The target is a DUF2188 domain-containing protein from Cupriavidus, possibly a single domain of it. Its site combines beta strands with adjoining loops.

Target sequence: MGSNLHVVPYGNGWDVIHEGARYAESHHATQQAAISAATALARRKKVDLLVHAPDGSVRTFGCNVGPDLSAIAG

The starting antibody Fv: VH: EVQLVESGGGLVKPGGSLRLSCAASGFTFSDYEMHWVRQAPGKGLEWVSSISDSGSDTYYADSVKGRFTISRDNSGNSLFLQMNSLRVEDTAVYYCARASATKFYGVFFYYIDNWGQGTLVTVSS VL: QSVLTQTPSASGTPGQRVTISCSGSRSKIGDNDVYWFQQFPGAAPQLLIYRNNKRPSGVPARFSGSKSDTSASLAISGLRSEDEAHYYCAADDHSRETDVFGGGTKVTVL

Modelled complex:
């Protein structure tokens, strides 16, 4: 049973991290790069992806439906 | 009141072993990630090791990997550090430390928030 | 040996503003959250700032933190004699799965 993935601000960039995990899977300079990596990983793990916007809002995407990067990239 | 009390320090020869203990009280010990941090006399802080709340995950500084083992007994509210193959460079005050987390949408951001008063380990011939 | 570089000392008179710097690579500073500890002589460290610029309950507002890609700063405004201590920066380094510390800065109140 896998935990859902998050794209979350960390430091001056963005982490791809499993919910509840101590340490990130990867760190990226831009949200777009983090979303791309997280979408691929979420599909492989069959988990949902939660993408945190710069304003603090959070959107959830199913593992078979990745986010539209043009709509949420920031 | 959060309290962390270290014990088990002392004088030991190079190549020897010691086991440090930390007794925790004033909080639900099993909910918290725990750390060992050391401070050589007159020097700065050096992170040594950490252990997850359940004890299932452990992490070590490169300088101690293979020689030190962190463990915990959640029913006994105790944290431990088994130190083997001790070297003169391991001489330090060893602090037990607790890490809290800020939760944000199921993601946790950890930081050390409480320290014990330390126990002195001296490694000398 | 410290992974993060701090200025070794800083001083001021009561009421002045003192700034302590902590520098490192982007992978140590910019890519991670930074926190600060205060350590009085003979005592254990105490948390002063976490997540770059947040104060835990009970820490006076005259302590503040800030960060760039390769540097973090702790500022003490309205310096008081009881602020004389060592100050350590630290980072929660996700890539190395460790915490890392600076070498410490001794603040002297003149």
């Amino acid at each position: 049973m896998g935990s859902n993935l998050h794209v979350v601000p960390y430091g001056n960039g963005w982490d791809v991290i499993h919910e509840g995990a101590r340490y990130a899977e990867s760190h990226h300079a831009t949200q777009q790069a983090a979303i791309s990596a997280a979408t691929a990983l979420a599909r492989r793990k069959k988990v949902d992806l939660l993408v945190h916007a710069p304003d603090g809002s959070v959107r959830t995407f199913g593992c078979n439906v990745g986010p539209d990067l043009s709509a949420i990239a920031g | 009141e959060v309290q962390l009390v270290e014990s088990g320090g002392g004088l030991v020869k190079p190549g020897g072993s010691l086991r440090l203990s930390c007794a925790a009280s004033g909080f639900t010990f099993s909910d918290y990630e725990m750390h060992w941090v050391r401070q050589a006399p007159g020097k700065g802080l050096e992170w040594v090791s950490s252990i997850s709340d359940s004890g299932s995950d452990t992490y070590y500084a490169d300088s101690v990997k293979g020689r030190f083992t962190i463990s915990r007994d959640n029913s006994g509210n105790s944290l431990f550090l088994q130190m083997n193959s001790l070297r003169v460079e391991d001489t330090a005050v060893y602090y037990c430390a607790r890490a809290s987390a800020t939760k944000f949408y199921g993601v946790f951001f950890y930081y050390i928030d409480n320290w014990g008063q330390g126990t002195l380990v001296t490694v000398s011939s | 040996q410290s992974v993060l570089t701090q200025t070794p000392s800083a001083s001021g008179t009561p009421g002045q503003r003192v700034t302590i710097s902590c520098s490192g690579s982007r992978s140590k500073i910019g890519d991670n959250d930074v926190y600060w500890f205060q350590q009085f002589p003979g005592a254990a460290p105490q948390l002063l700032i976490y997540r770059n610029n947040k104060r835990p309950s009970g820490v006076p507002a005259r302590f503040s933190g800030s960060k760039s890609d390769t540097s973090a700063s702790l500022a003490i405004s309205g310096l008081r004699s009881e602020d004389e201590a060592h100050y350590y920066c630290a980072a929660d380094d996700h890539s190395r799965e460790t915490d890392v510390f600076g070498g410490g800065t001794k603040v002297t109140v003149l």

Numbering runs sequentially along each chain. Antibody residues are marked heavy or light, and unmarked ones belong to the target. Nothing here is measured: structures and binding effects alike are computed predictions. Each trial mutates the best design so far, called the parent.

In trial 1, what does light D31V do to a CDR-L1 aspartate that rests against His27? The variant underperforms the parent in silico, with no reliable pose. A branched, nonpolar side chain may suit this polar neighbor poorly.

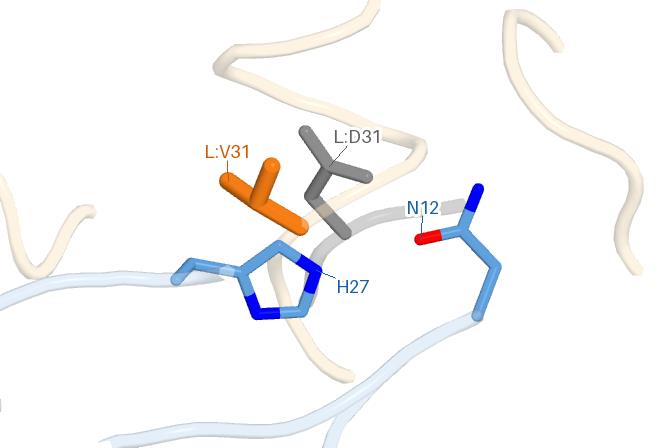
Light D31V near Asn12 and His27, with the old side chain gray, the new one orange and target residues blue. Each close-up shows one of several predicted models, with close polar atoms joined by dashes; the text follows the consensus of the predictions, so the two can differ.

Trial 2 makes light N32R, where the CDR-L1 asparagine lies against Tyr10. How does arginine compare? It outperforms in silico and is carried forward. Light Arg32 keeps the Tyr10 packing and adds a salt bridge to Asp15, which probably outweighs the loss of light Asp92's bridge to Arg22.

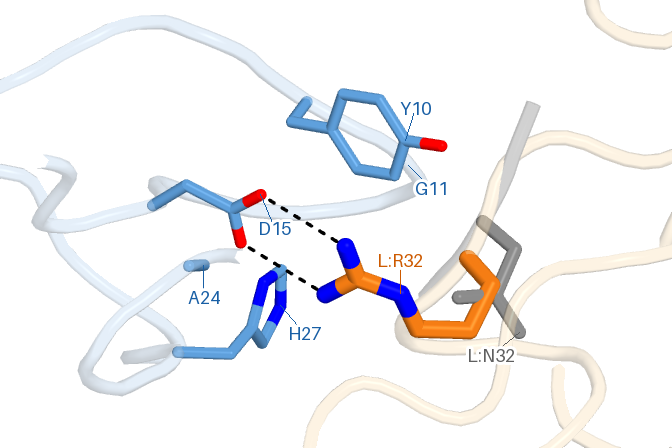
Light N32R beside Tyr10, Asp15 and His27.

What if trial 3 combines heavy Y59R, at a CDR-H2 tyrosine against Arg22 and Tyr23, with light R32W, at the Tyr10 and Asp15 contact? The pair underperforms in silico and yields no dependable pose. Tryptophan cannot form the salt bridge, and the new arginine may repel Arg22; either could be responsible.

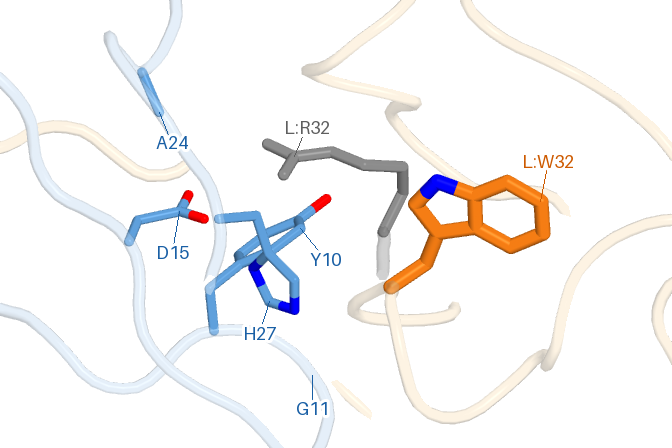
Light R32W with Tyr10, Asp15 and Ala24.

Trial 4 brings heavy F104I, at a CDR-H3 contact with His52 and Gly56, together with light R32P, D33G and D92A. These light residues all touch Tyr10 and also reach Asp15, Gly11 and Tyr23, respectively. What follows? The variant underperforms by far in silico, and its placement is uncertain. Stripping polar groups from around Tyr10 is a plausible cause, as is proline and glycine reshaping CDR-L1.

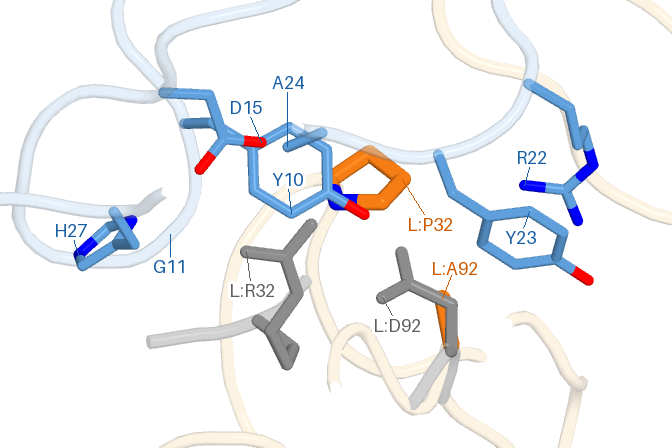
Light R32P and D92A laid onto the parent's pose near Tyr10, Asp15 and Tyr23.

How does trial 5 fare with light R32G, at the Asp15 bridge, and light H94S, at a CDR-L3 histidine covering Tyr23, Ala24 and Ser26? In silico it underperforms severely, without a credible pose. Both replacements are small, so the antibody probably gives up packing as well as a charge pair.

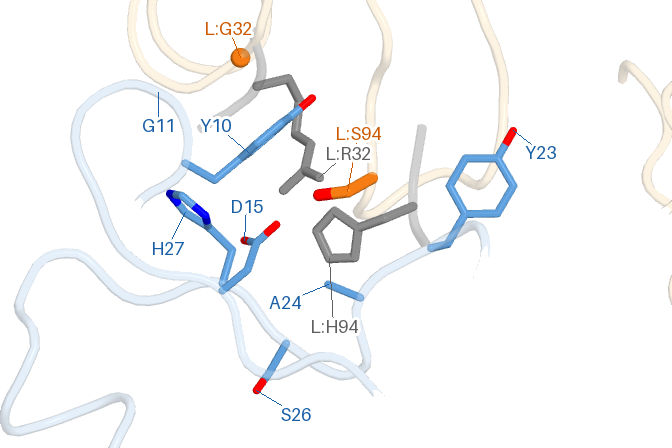
Light H94S and R32G near Tyr10, Asp15, Tyr23 and Ala24.

Light Thr98 in CDR-L3 only grazes Tyr23. What comes of light T98Y in trial 6? It underperforms in silico, and no pose is well supported. So faint a contact explains little, though a large ring might disturb the loop.

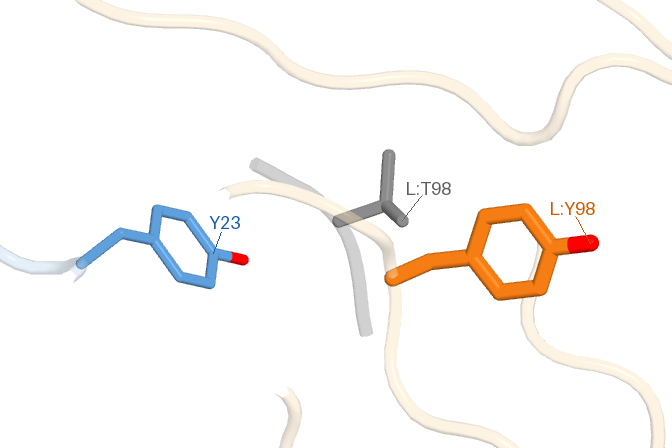
Light T98Y next to Tyr23.

Trial 7 applies heavy Y59F to the ring lying against Arg22 and Tyr23. What is the effect of removing its hydroxyl? The mutant outperforms in silico and becomes the parent. Heavy Phe59 touches the same residues, so the contacts do not explain the gain; a ring without a hydroxyl may be easier to bury.

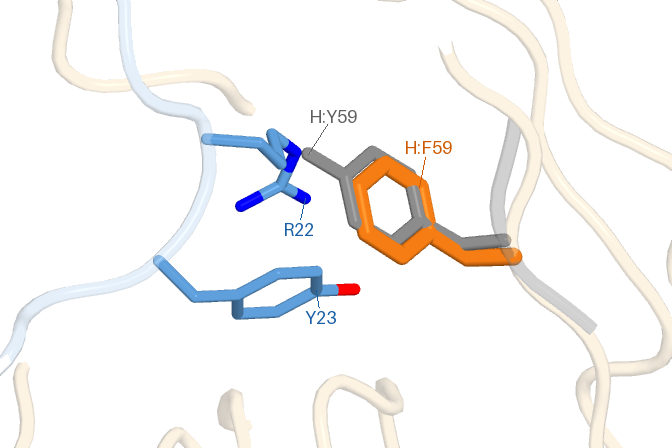
Heavy Y59F beside Arg22 and Tyr23.

Trial 8 combines heavy F104Y (against His52 and Gly56), heavy F109T (Val8 and Tyr10), light R32K (Tyr10 and Asp15) and light D33V (Tyr10 and the Gly11 backbone). Where does this leave the design? It underperforms heavily in silico, with no trustworthy pose. Losing the ring over Val8 and the hydrogen bond to Gly11 may both matter. Lysine keeps the positive charge, and its own effect cannot be separated.

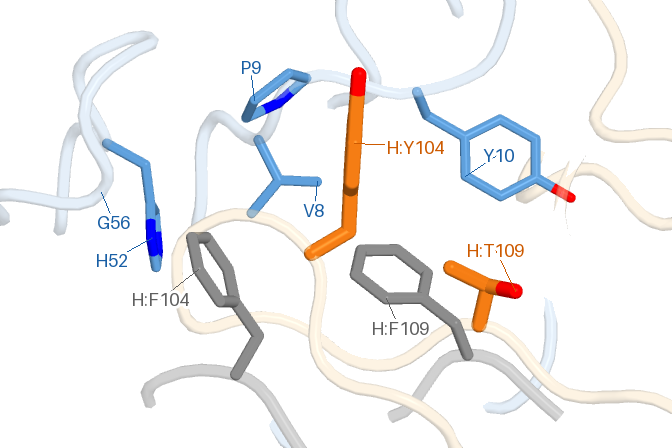
Heavy F104Y and F109T laid onto the parent's pose near Val8, Tyr10 and His52.

Heavy Glu33 in CDR-H1 packs against Arg22 and forms a salt bridge with it. What happens when trial 9 shortens it with heavy E33D? The variant roughly matches the parent in silico and is not kept. Aspartate hardly reaches Arg22, but heavy Phe108 now meets His6, Val8 and Ile17 as other CDR-H3 contacts lapse, perhaps compensating.

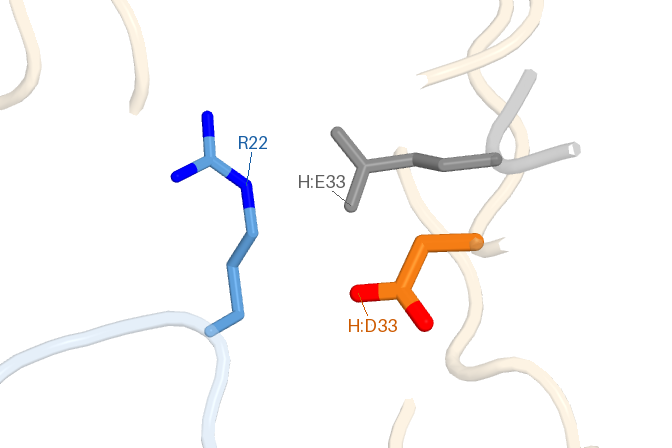
Heavy E33D beside Arg22.

In trial 10, light D31Y replaces the aspartate that now both packs against His27 and makes a backbone hydrogen bond to it. How does a ring do here? It underperforms by a wide margin in silico, leaving the pose unresolved. Together with the valine result, this suggests a preference for a small polar residue.

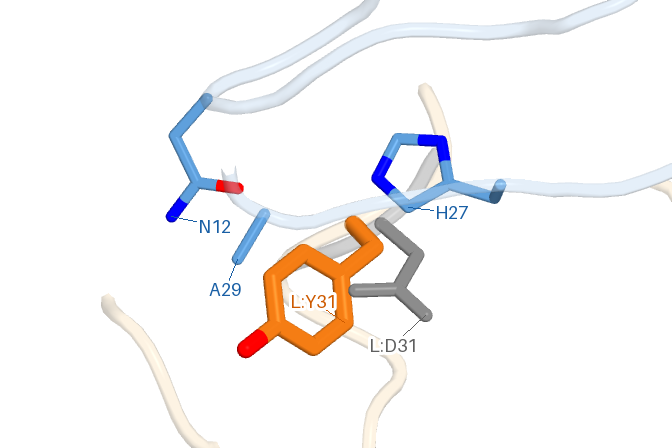
Light D31Y near Asn12, His27 and Ala29.

Trial 11 changes CDR-H3 with heavy Y105T, at a contact with His52 and Val58, and heavy F108S, at a ring with no consistent partner. What is the result? The pair outperforms in silico, and both mutations stay. Heavy Thr105 merely brushes His6 and His52, and heavy Ser108 skims Ala21. Heavy Phe109 gains contact with Asp15, while heavy Phe104 leaves His52 and lies on Val8. Shedding bulk may let the loop settle differently, though neither mutation can be credited alone.

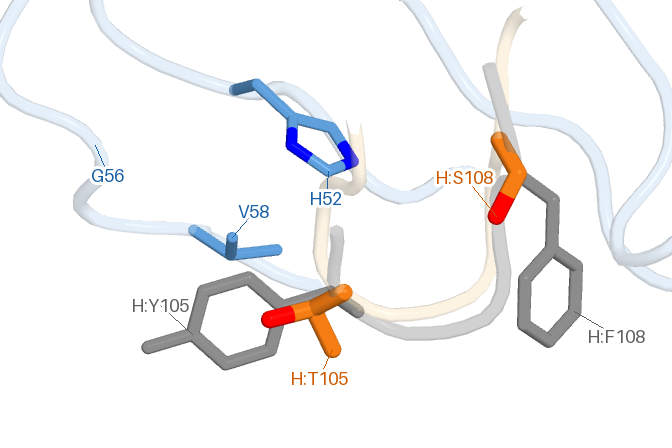
Heavy Y105T and F108S with His52, Gly56 and Val58.

What of trial 12, with heavy E33K, F104W and T105N plus light D99S? Heavy Glu33 and light Asp99 each bridge to Arg22, the latter also hydrogen-bonding to Tyr23; heavy Phe104 meets Val8, and heavy Thr105 brushes His6 and His52. This set underperforms drastically in silico and has no convincing pose. Removing acids from around Arg22 while adding a positive charge is a likely contributor.

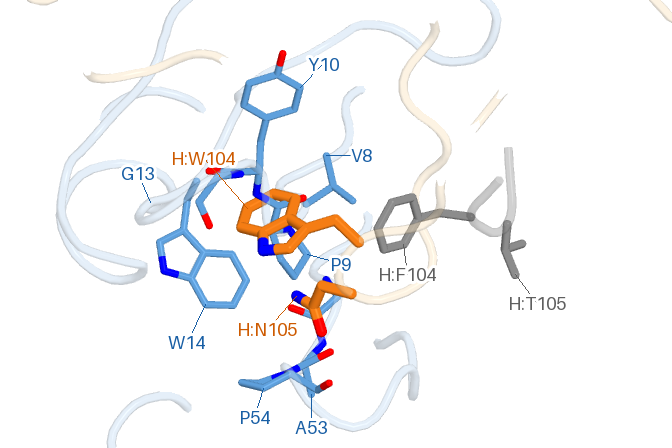
Heavy F104W and T105N laid onto the parent's pose near Val8, Tyr10 and His52.

Light Asp93 and light Thr98 each make only glancing contact with Tyr23. How do light D93Y and T98W fare in trial 13? They underperform sharply in silico, and the complex cannot be placed with confidence. As in trial 6, added aromatic bulk may distort CDR-L3.

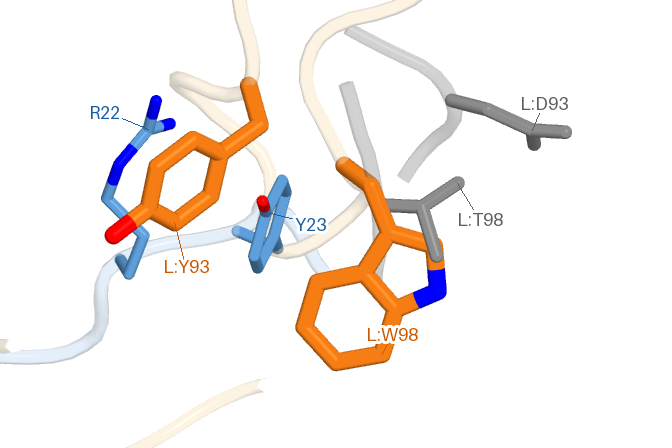
Light D93Y and T98W laid onto the parent's pose near Arg22 and Tyr23.

Trial 14 makes heavy F104K, at the ring resting on Val8. What does a charged chain change? In silico the variant is about level with the parent, which is retained. The lysine just grazes His52, while hydrogen bonds appear to His6, Gly11 and Asn12 from elsewhere. The ring seems dispensable.

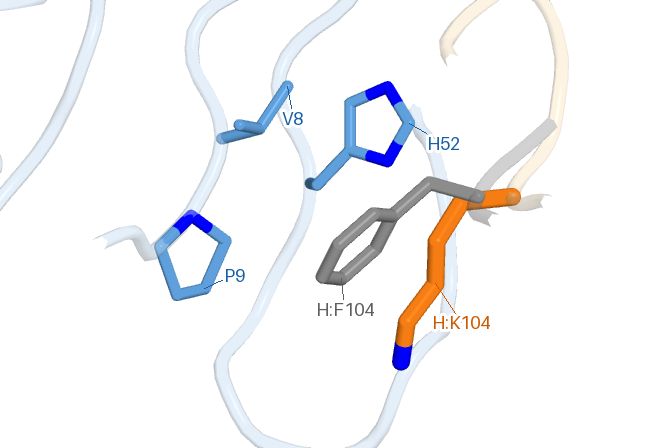
Heavy F104K near Val8, Pro9 and His52.

Trial 15 makes heavy H35Y and Y110N, which lightly touch and pack against Arg22, respectively, along with heavy V107L (on His6 and Ile17) and F109V (on Val8, Tyr10, Asp15 and Ile17). How does the design respond? It underperforms greatly in silico, and the pose shifts. Heavy Tyr35 hydrogen-bonds to Arg22 and heavy Asn110 still packs there, but heavy Leu107 scarcely reaches Val8 and His52, and heavy Val109 has no lasting contact. Heavy Gly106 also loses its backbone bond to Gly20. CDR-H3 probably no longer fits the strands.

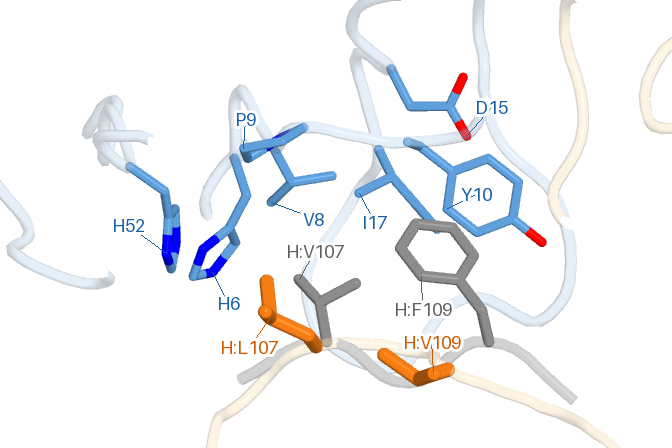
Heavy F109V and V107L near His6, Val8, Tyr10 and Ile17.

In trial 16, what does heavy V107W alone do at the His6 and Ile17 contact? It underperforms by far in silico. The tryptophan lies on Val8 and Ile17, while heavy Phe104 loses Val8 and heavy Phe109 loses Asp15. As perhaps with leucine, the larger side chain seems to unsettle the loop.

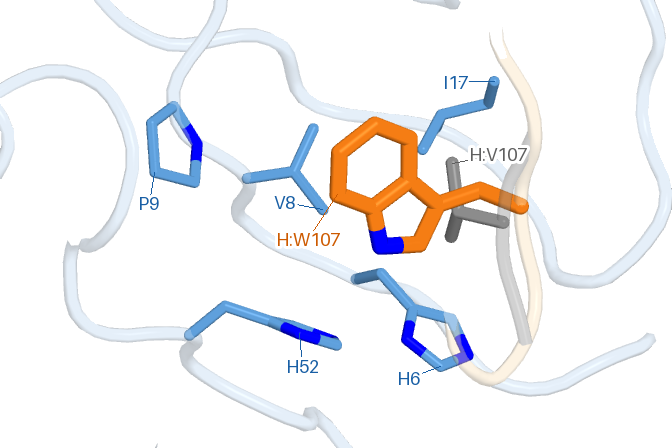
Heavy V107W among His6, Val8 and Ile17.

Trial 17 joins heavy F104K (on Val8) with light D31N (on His27), light H94L (on Tyr23 and Ala24) and light D99E (bonded to Arg22 and Tyr23). What do they do together? The combination outperforms in silico and is kept. Each new residue retains its predecessor's contacts, heavy Val107 adds Val8, and light Asp92 regains its bridge to Arg22. Since heavy F104K alone changed little, the light mutations probably contribute, perhaps through leucine's nonpolar packing or glutamate's longer reach.

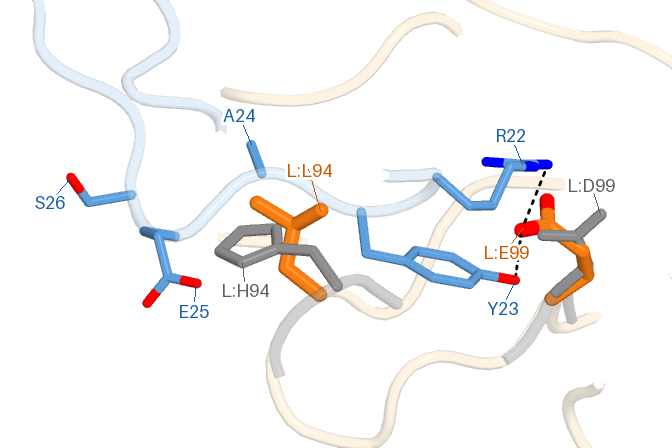
Light H94L and D99E beside Arg22, Tyr23 and Ala24.

The trial 17 design is the best overall. It carries heavy Y59F, F104K, Y105T and F108S with light D31N, N32R, H94L and D99E, and it far outperforms the start in silico, with a confidently predicted interface.

Its sequence: VH: EVQLVESGGGLVKPGGSLRLSCAASGFTFSDYEMHWVRQAPGKGLEWVSSISDSGSDTFYADSVKGRFTISRDNSGNSLFLQMNSLRVEDTAVYYCARASATKKTGVSFYYIDNWGQGTLVTVSS VL: QSVLTQTPSASGTPGQRVTISCSGSRSKIGNRDVYWFQQFPGAAPQLLIYRNNKRPSGVPARFSGSKSDTSASLAISGLRSEDEAHYYCAADDLSRETEVFGGGTKVTVL

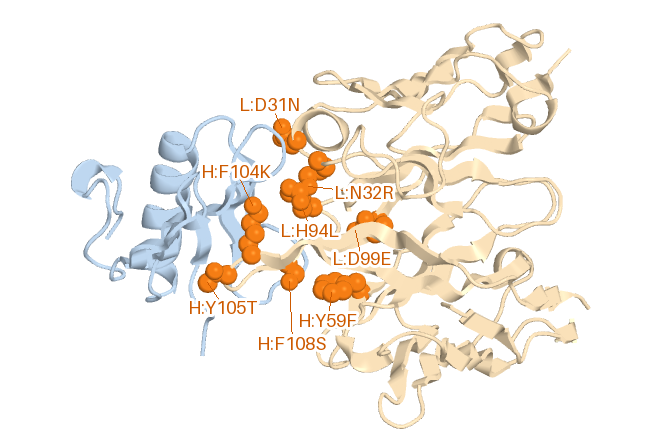
The whole final complex, with the target pale blue, the antibody pale orange and side chains that differ from the start as orange spheres.

The predictions favor acids around Arg22, supplied by heavy Glu33, light Asp92 and light Glu99, although shortening the first is tolerated. They favor light Arg32 spanning Tyr10 and Asp15, flanked by light Asp33 at Tyr10 and a small polar residue at light 31 facing His27. Tyr23 takes nonpolar packing from heavy Phe59 and light Leu94. The patch formed by His6, Val8, Tyr10 and Ile17 suits compact heavy Val107 beside aromatic heavy Phe109, with heavy Gly106 bonded backbone to backbone with Gly20. Rings appear unnecessary at heavy 104, 105 and 108.

The predictions disfavor valine or tyrosine at light 31, aromatics at light 98 and extra bulk at heavy 107. Placing positive charge beside Arg22, replacing light Arg32 and shrinking heavy Phe109 also look risky, though that evidence comes only from combined mutations.